The binder covers a patch of Thioredoxin H-type 1-like from Nelumbo nucifera made up of a loop carrying a tyrosine between two serines, a neighbouring stretch of acidic and basic side chains, and a second loop bearing an asparagine. Every structure and every effect on binding described here comes from computational prediction, not from measurement.

The target's sequence is: MQFSLQMGHVNSCSSEKYWNQYVKGSQKPVLVYFYLSYSGRSEQFYTDVADLARKHPNVNFFKVDVELLKSIAKAYDVNGTACVLLMPNENKELVVRGKFSKMDKEELEKFLKSHL

The starting design, a 64-residue minibinder, is: ARLYRIYDESDLDNIRRRFPNHRLVRITEAEARRILEERAGEEELMVFSYENDAGEDVYHVLLP

Modelled complex:
């Protein structure tokens, strides 16, 4: 049984199938948190991202392990901890609106709000 | 080969623990660029970079 998307939560994306179904299928803004599992700073920042997910239920939040999903990370030119904001265009296709690599919750929230 | 941006030496320590049968070998930027270009098809080969306290980029390759 496949786990579905949860609002107000950072959803784990561990496969290309999940990515194509839930990330690319989103009709809401998407924030993708790319992380490195062996980085302590990356792990600390996840707490901040999770807090923002709770505050912004109108945005679908996902996390992706850069090493596990190398092809997806490469497609967005991500090789470390970063957030990528995707938003539907006029044709309801998700396009990159920005990338954010600073590990700062307040700055990430400003970045998110400036594009919403 | 794939390039991964890490943050400091503590990340290298974590990598050493995760890959106990591999060795992290410090390399120059030129060596890193050559590996990333010439061995791109070896997708499991990992190169790591971080900025040290002096503001310099430091590179390591993880070898079996």
């Amino acid at each position: 049984m496949q786990f579905s998307l949860q609002m107000g939560h950072v959803n784990s994306c561990s496969s290309e199938k999940y990515w194509n179904q839930y990330v690319k299928g989103s009709q809401k803004p998407v924030l993708v948190y790319f992380y490195l599992s062996y980085s302590g700073r990356s792990e600390q920042f996840y707490t901040d991202v999770a807090d923002l997910a709770r505050k912004h239920p109108n945005v679908n939040f996902f996390k992706v392990d850069v090493e596990l999903l190398k092809s997806i990370a490469k497609a967005y030119d991500v090789n470390g901890t970063a957030c990528v904001l995707l938003m539907p265009n006029e044709n309801k296709e998700l396009v990159v609106r920005g990338k954010f690599s600073k590990m700062d919750k307040e700055e990430l929230e400003k970045f998110l709000k400036s594009h919403l | 080969a794939r390039l991964y941006r890490i943050y400091d030496e503590s990340d290298l320590d974590n990598i050493r623990r995760r890959f106990p049968n591999h060795r992290l070998v410090r390399i120059t930027e030129a060596e890193a660029r050559r590996i990333l270009e010439e061995r791109a098809g070896e997708e499991e080969l990992m190169v790591f970079s971080y900025e040290n306290d002096a503001g310099e980029d430091v590179y390591h390759v993880l070898l079996p």

At the outset, the binder's first helix lies along the target's Ser37, Tyr38 and Ser39, and its third strand adds Phe48 against Tyr38. The binder's first strand runs past the target's Val66 and Asn79, while its Arg18 and Glu44 form salt bridges with the target's Glu67 and Lys70, respectively.

The predicted effect of Arg18Leu on binding, judged against the starting design, is a reduction. From the binder's first helix, Arg18 hydrogen-bonds to the target's Ser37 and pairs with its Glu67. Leucine can do neither, which may be why the variant finds no reliable placement. Arg18 stays.

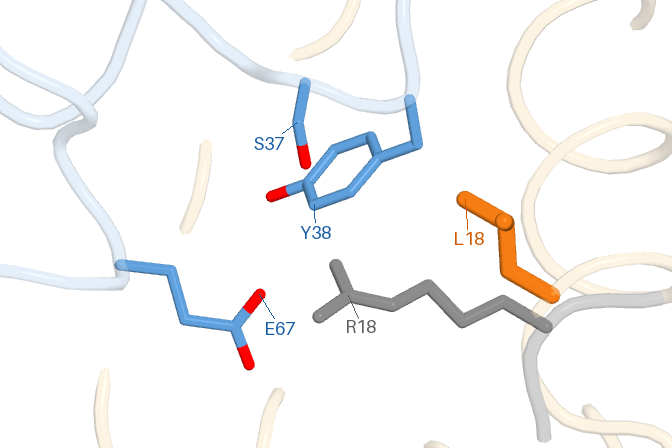
Arg18Leu near the target's Ser37, Tyr38 and Glu67, with the old side chain in gray, the new one in orange and target residues in blue. In every panel, a dashed line is a polar contact in that particular model; the text goes by what most predictions agree on, which may be fewer bonds.

If the binder takes on Tyr4Leu, its engagement with the target will likely be greatly enhanced. In the first strand, tyrosine rests on the target's Val66, whereas leucine lies against its Asn79. The target's Glu67 trades the binder's Arg18 for Arg2 as a salt-bridge partner, and the binder's Glu43 pairs with the target's Lys74. A smaller, flexible side chain plausibly lets the strand settle better, even though Arg2 ends up near the target's similarly charged Lys70. This becomes the best design so far.

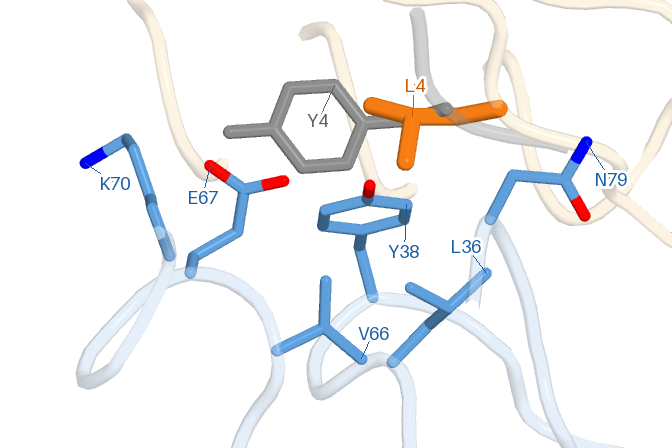
Tyr4Leu with the target's Val66, Glu67, Lys70 and Asn79.

With Arg2Phe, the binder likely ranks below the best design so far. Phenylalanine in this N-terminal loop still leans on the target's Lys70 and removes the positive charge beside it, but cannot pair with the target's Glu67. The binder's Arg18 recovers that pairing, while its Glu43 loses the target's Lys74. The exchange appears unfavourable, and Arg2 is kept.

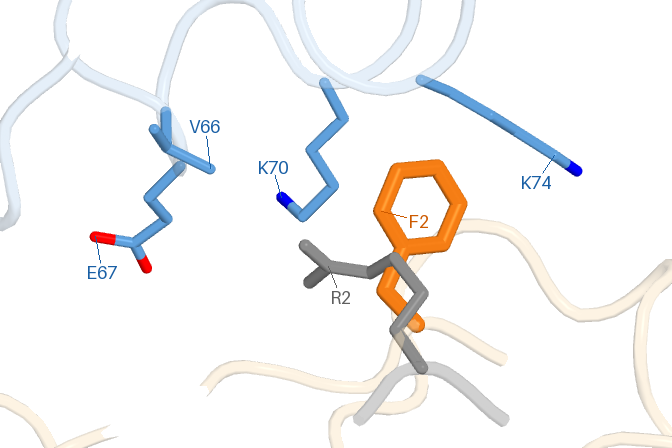
Arg2Phe beside the target's Glu67, Lys70 and Lys74.

Against the target, Leu4Val with Phe19Leu makes for a much worse predicted binder, with no dependable pose. Beforehand, Leu4 rests on the target's Asn79, and Phe19, in a loop after the first helix, grazes the target's Tyr38. Both replacements remove nonpolar bulk, but their effects cannot be separated. Neither is retained.

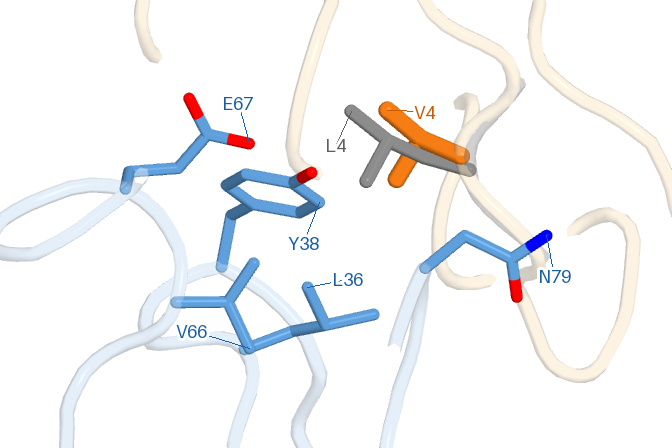
Leu4Val near the target's Leu36, Val66 and Asn79.

If the binder is given Ile6Trp and Glu43Tyr, it will likely bind the target far worse. The first puts a large ring on a strand position that only brushes the target's Leu36 and Tyr38. The second removes a loop carboxylate that pairs with the target's Lys74. Crowding or the lost charge could explain why no convincing complex emerges, and both mutations are dropped.

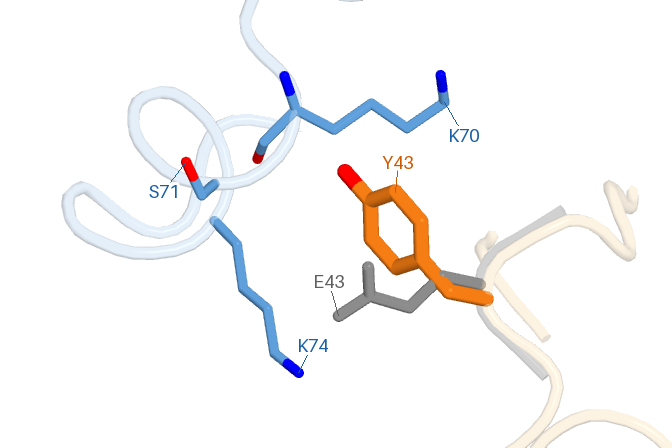
Glu43Tyr, laid onto the earlier design's pose, near the target's Lys70, Ser71 and Lys74.

The computed effect of Tyr7Val, judged against the best design so far, is a large improvement. Tyrosine in the loop after the first strand reaches the target's Arg41 and Met103; valine sits against the target's Tyr38, and the whole binder shifts. Its Arg5 replaces Arg2 as partner to the target's Glu67, its Leu3 meets the target's Lys70, and its Ile6 forms a backbone-to-backbone hydrogen bond with the target's Asn79. The compact side chain seems to permit a better seating of the strand. Val7 is carried forward alongside Leu4.

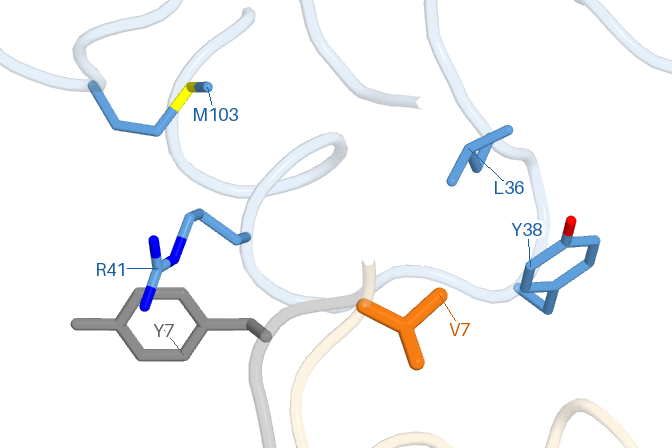
Tyr7Val among the target's Leu36, Tyr38, Arg41 and Met103.

If the binder takes on Asn14Tyr, its engagement will likely be severely impaired. From the first helix, Asn14 both touches the target's Tyr38 and hydrogen-bonds to its backbone. Tyrosine spreads over the target's Tyr38, Ser39 and Gly40 but loses that bond, and the binder moves, breaking the bridge from its Arg5 to the target's Glu67. Broader contact apparently cannot replace a well-placed amide, so Asn14 remains.

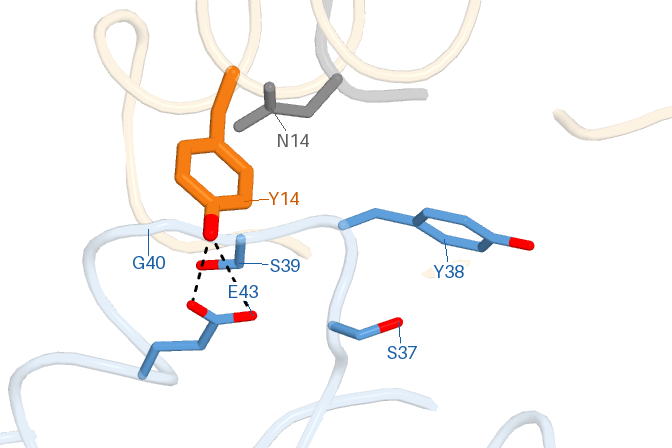
Asn14Tyr against the target's Tyr38, Ser39 and Gly40.

With Ile15Leu and Met46His, the binder is expected to rank far below the best design so far. Helix position 15 still touches the target's Tyr38, and histidine in the third strand hydrogen-bonds to the target's Glu67, which methionine only skims. Yet the pose changes, and the binder loses its Arg5 salt bridge and Ile6 backbone bond. Either mutation could be responsible, and both are set aside.

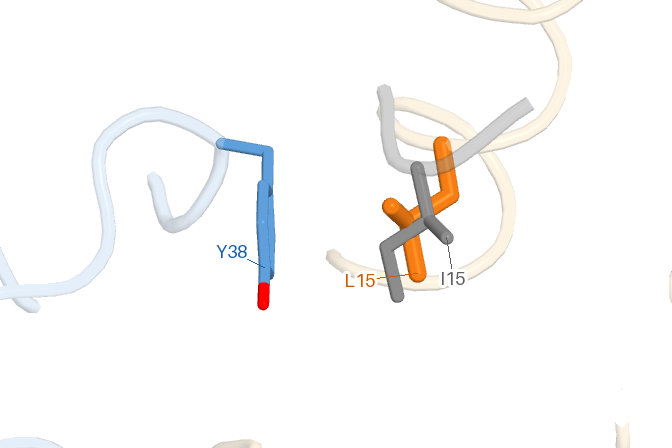
Ile15Leu next to the target's Tyr38.

Against the target, Ile6Gln makes for a much worse binder in the prediction. Isoleucine lies against the target's Asn79, backbone bonded to backbone. Glutamine, in a displaced pose, instead meets the target's Gly80, Thr81 and Met103, with hydrogen bonds to its Ser39 and Thr81. The binder's Arg5 also loses the target's Glu67. A longer, polar side chain may draw the strand away from its preferred seat, so Ile6 is kept.

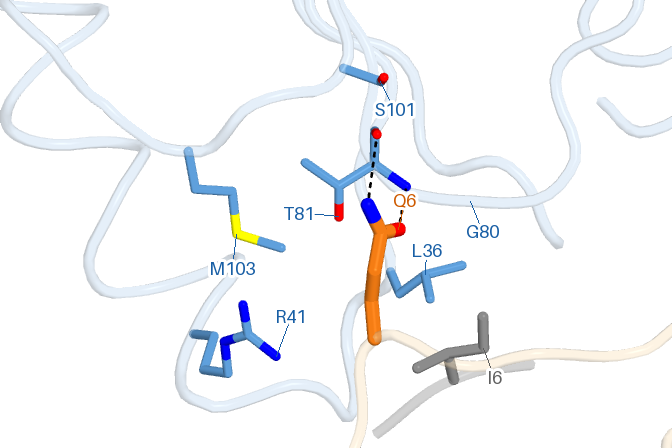
Ile6Gln, with the old binder laid onto the new pose, near the target's Gly80, Thr81 and Met103.

If the binder is given Ile6Lys and Arg18Glu, it will likely bind far worse, and no trustworthy pose is found. Lysine puts a long, charged chain where isoleucine meets the target's Asn79. Glutamate reverses the charge of a helix residue that now rests on the target's Tyr38, not far from its acidic Glu67. Both positions have also fared poorly when mutated singly, so either could contribute. The pair is discarded.

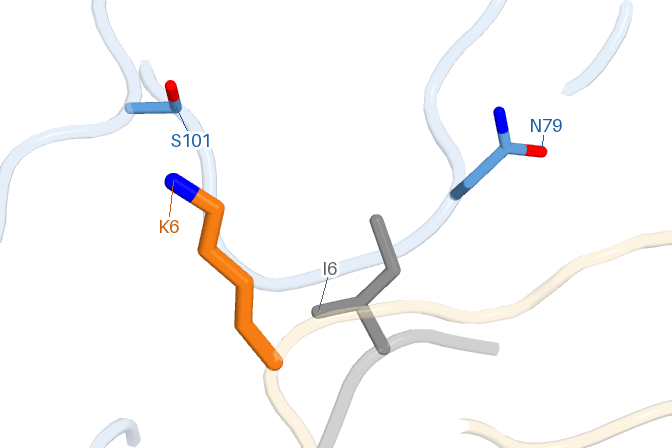
Ile6Lys, laid onto the earlier design's pose, near the target's Asn79 and Ser101.

The modelled effect of Leu4Arg with Glu44Asp is a reduction in binding. Arginine leaves the target's Asn79 for its Val66 and Glu67, forming a salt bridge with the latter, and the shorter acid in the loop pairs with the target's Lys70, which Glu44 merely touches. However, the binder shifts, its Arg5 loses Glu67, and its Arg2 nears the target's positive Lys74. The new ion pairs do not seem to repay the rearrangement, and neither mutation stays.

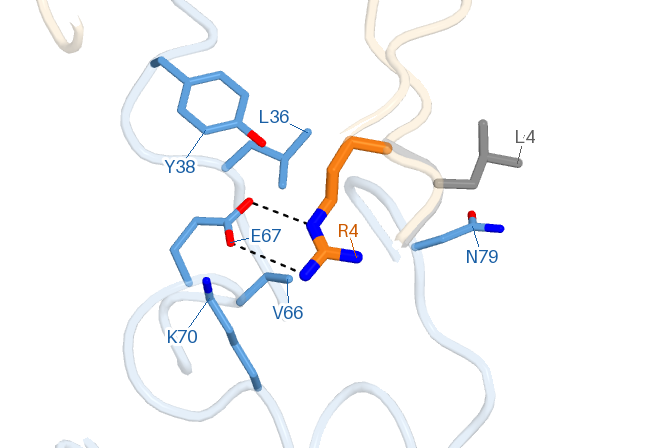
Leu4Arg with the target's Val66, Glu67, Lys70 and Asn79.

If the binder takes on Phe48Leu, its engagement will likely be sharply impaired. Phe48 extends from the third strand to the target's Tyr38, while leucine keeps no consistent contact with the target. The binder repositions, and its Leu4 moves from the target's Asn79 to Tyr38. The ring's reach and flat face probably help hold the pose, so Phe48 is retained.

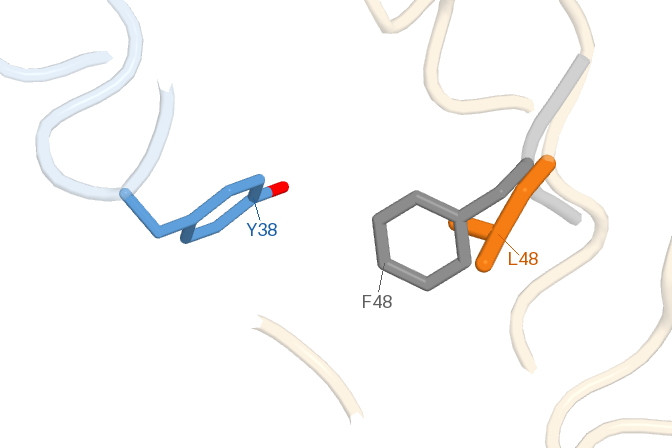
Phe48Leu beside the target's Tyr38.

With Leu3Asn and Ile15Val, the binder likely ranks above the best design so far. Asparagine in the N-terminal loop gives up leucine's contact with the target's Lys70, and valine keeps the helix against the target's Tyr38 with less bulk. The backbones of the binder's Ala1 and Leu4 now hydrogen-bond to the target's Asn79, replacing the bond from Ile6, and the binder's Arg2 rests on the target's Lys74. This rearranged N-terminus may account for the gain, though neither mutation can be credited alone. Both are carried forward.

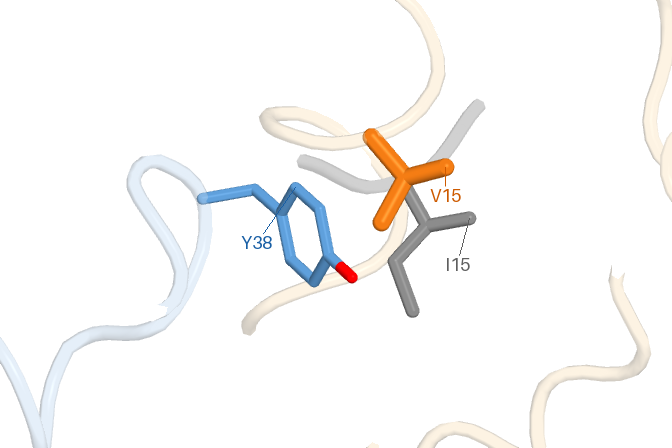
Ile15Val against the target's Tyr38.

Against the target, Leu4Ile is predicted to make a far worse binder. Leu4 hydrogen-bonds through its backbone to the target's Asn79, which isoleucine hardly reaches. The binder's Arg2 also leaves the target's Lys74, and its Arg18 loses the target's Ser37. Branching close to the backbone may disturb the strand's fit, an idea consistent with the earlier variant containing Val4. Leucine stays.

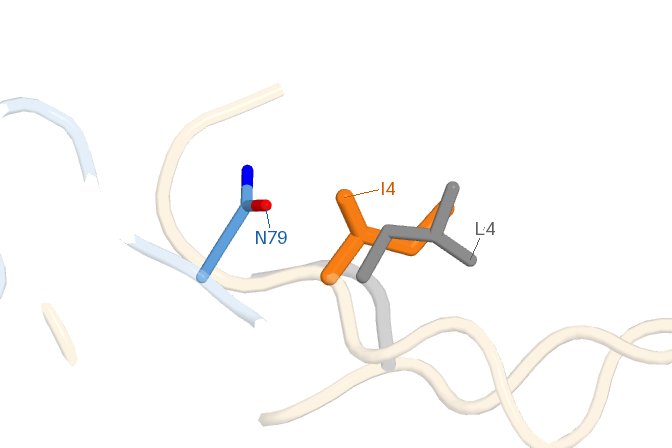
Leu4Ile near the target's Asn79.

If the binder is given Asn14Asp, it will likely bind the target worse. Aspartate still touches the target's Tyr38 but no longer hydrogen-bonds to its backbone, and the binder's Leu4 and Arg18 lose their bonds to the target's Asn79 and Ser37. Since aspartate matches asparagine in size, the amide's ability to donate a hydrogen bond is probably what matters. Asn14 is kept.

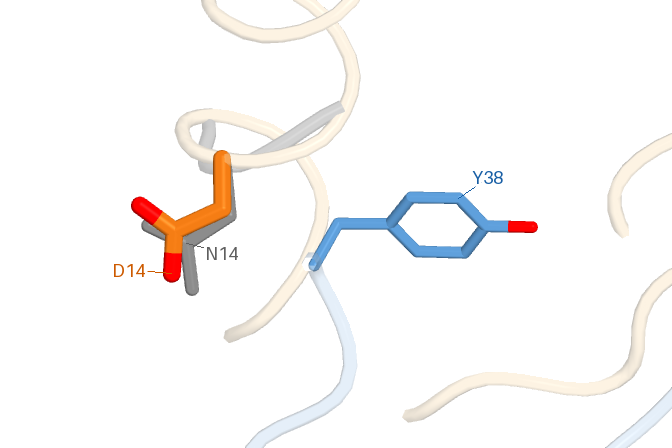
Asn14Asp next to the target's Tyr38.

The predicted effect of Ala1Ser, judged against the best design so far, is roughly neutral. The terminal residue bonds to the target's Asn79 through its backbone, which serine does equally well. The binder's Arg5 gains contact with the target's Leu36, and its Glu44 pairs with the target's Lys70, without evident benefit. Ala1 remains.

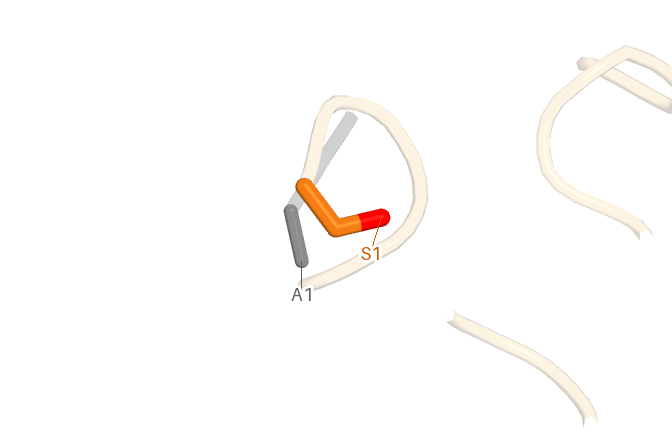
Ala1Ser, with no target residue close enough to be drawn.

If the binder takes on Asn14Tyr and Met46His, its engagement will likely be greatly impaired. Tyrosine touches the target's Tyr38 and Gly40 but again forfeits the hydrogen bond, while histidine, like methionine, only skirts the target's Glu67. The binder's Ala1 and Leu4 both lose their bonds to the target's Asn79. Asn14Tyr alone is harmful in an earlier design and could suffice here. Neither is adopted.

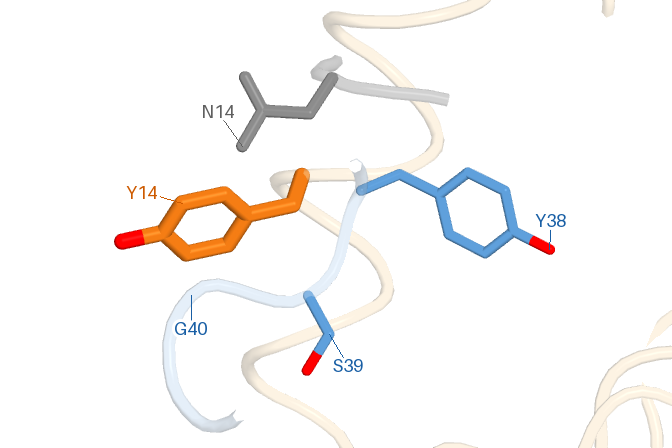
Asn14Tyr beside the target's Tyr38, Ser39 and Gly40.

With Ile6Val, the binder likely ranks alongside the best design so far. At this stage either side chain only grazes the target's Leu36, and the other contacts hold. Valine preserves the nonpolar, beta-branched character that suits a strand, which may explain why it is tolerated where glutamine is not. With nothing gained, Ile6 stays.

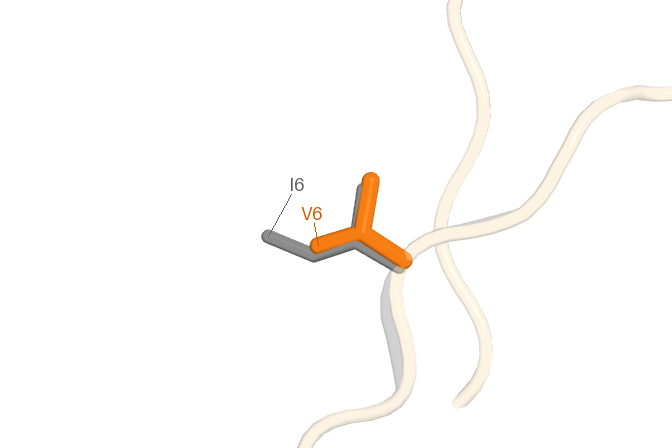
Ile6Val, with no target residue near enough to be shown.

Against the target, Arg2Lys with Glu44Ile makes for a worse predicted binder. Arg2 lies against the target's Lys74, but lysine only brushes its Asn79; Glu44 touches the target's Lys70, but isoleucine has no stable partner. The binder's Glu43 salt bridge and Leu4 backbone bond also disappear. Removing an acid beside the target's lysines is a plausible cost, although the two mutations are not separated. Both are dropped.

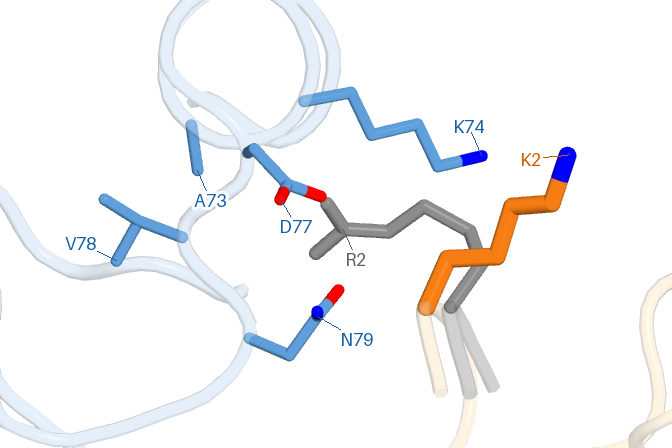
Arg2Lys near the target's Lys74, Asp77 and Asn79.

The best design overall carries Leu3Asn, Tyr4Leu, Tyr7Val and Ile15Val. It is predicted to bind far better than the starting design, with a confidently modelled interface.

Its sequence is: ARNLRIVDESDLDNVRRRFPNHRLVRITEAEARRILEERAGEEELMVFSYENDAGEDVYHVLLP

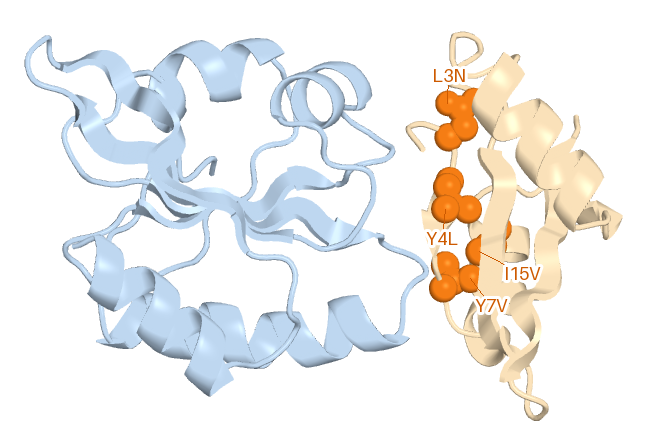
The whole final complex, with the target in pale blue, the binder in pale orange and the side chains that differ from the start as orange spheres.

The predictions favour a binder that surrounds the target's Tyr38 with nonpolar side chains: a compact valine at position 7, valine at 15, and phenylalanines at 19 and 48. The first helix should also supply polar partners, with the Asn14 amide bonding to the backbone of the target's Tyr38, and Arg18 reaching its Ser37 and Asp65. The binder's Asp8 and Asp11 complete this side by engaging the target's Arg41 and Gly40, though neither is varied here.

On the other side, the predictions favour leucine at position 4 and an N-terminal backbone able to hydrogen-bond to the target's Asn79. Position 6 suits isoleucine or valine, and position 1 alanine or serine. The best design sets Arg5 against the target's Glu67, Arg2 along its Lys74, and the acids Glu43 and Glu44 opposite its Lys74 and Lys70.

The computed results argue against tyrosine at 4, 7 or 14, beta-branching at 4, a long polar side chain at 6, aspartate at 14, phenylalanine at 2, and leucine at 18 or 48. They also advise against chasing an extra hydrogen bond or salt bridge at the expense of how the first strand sits on the target.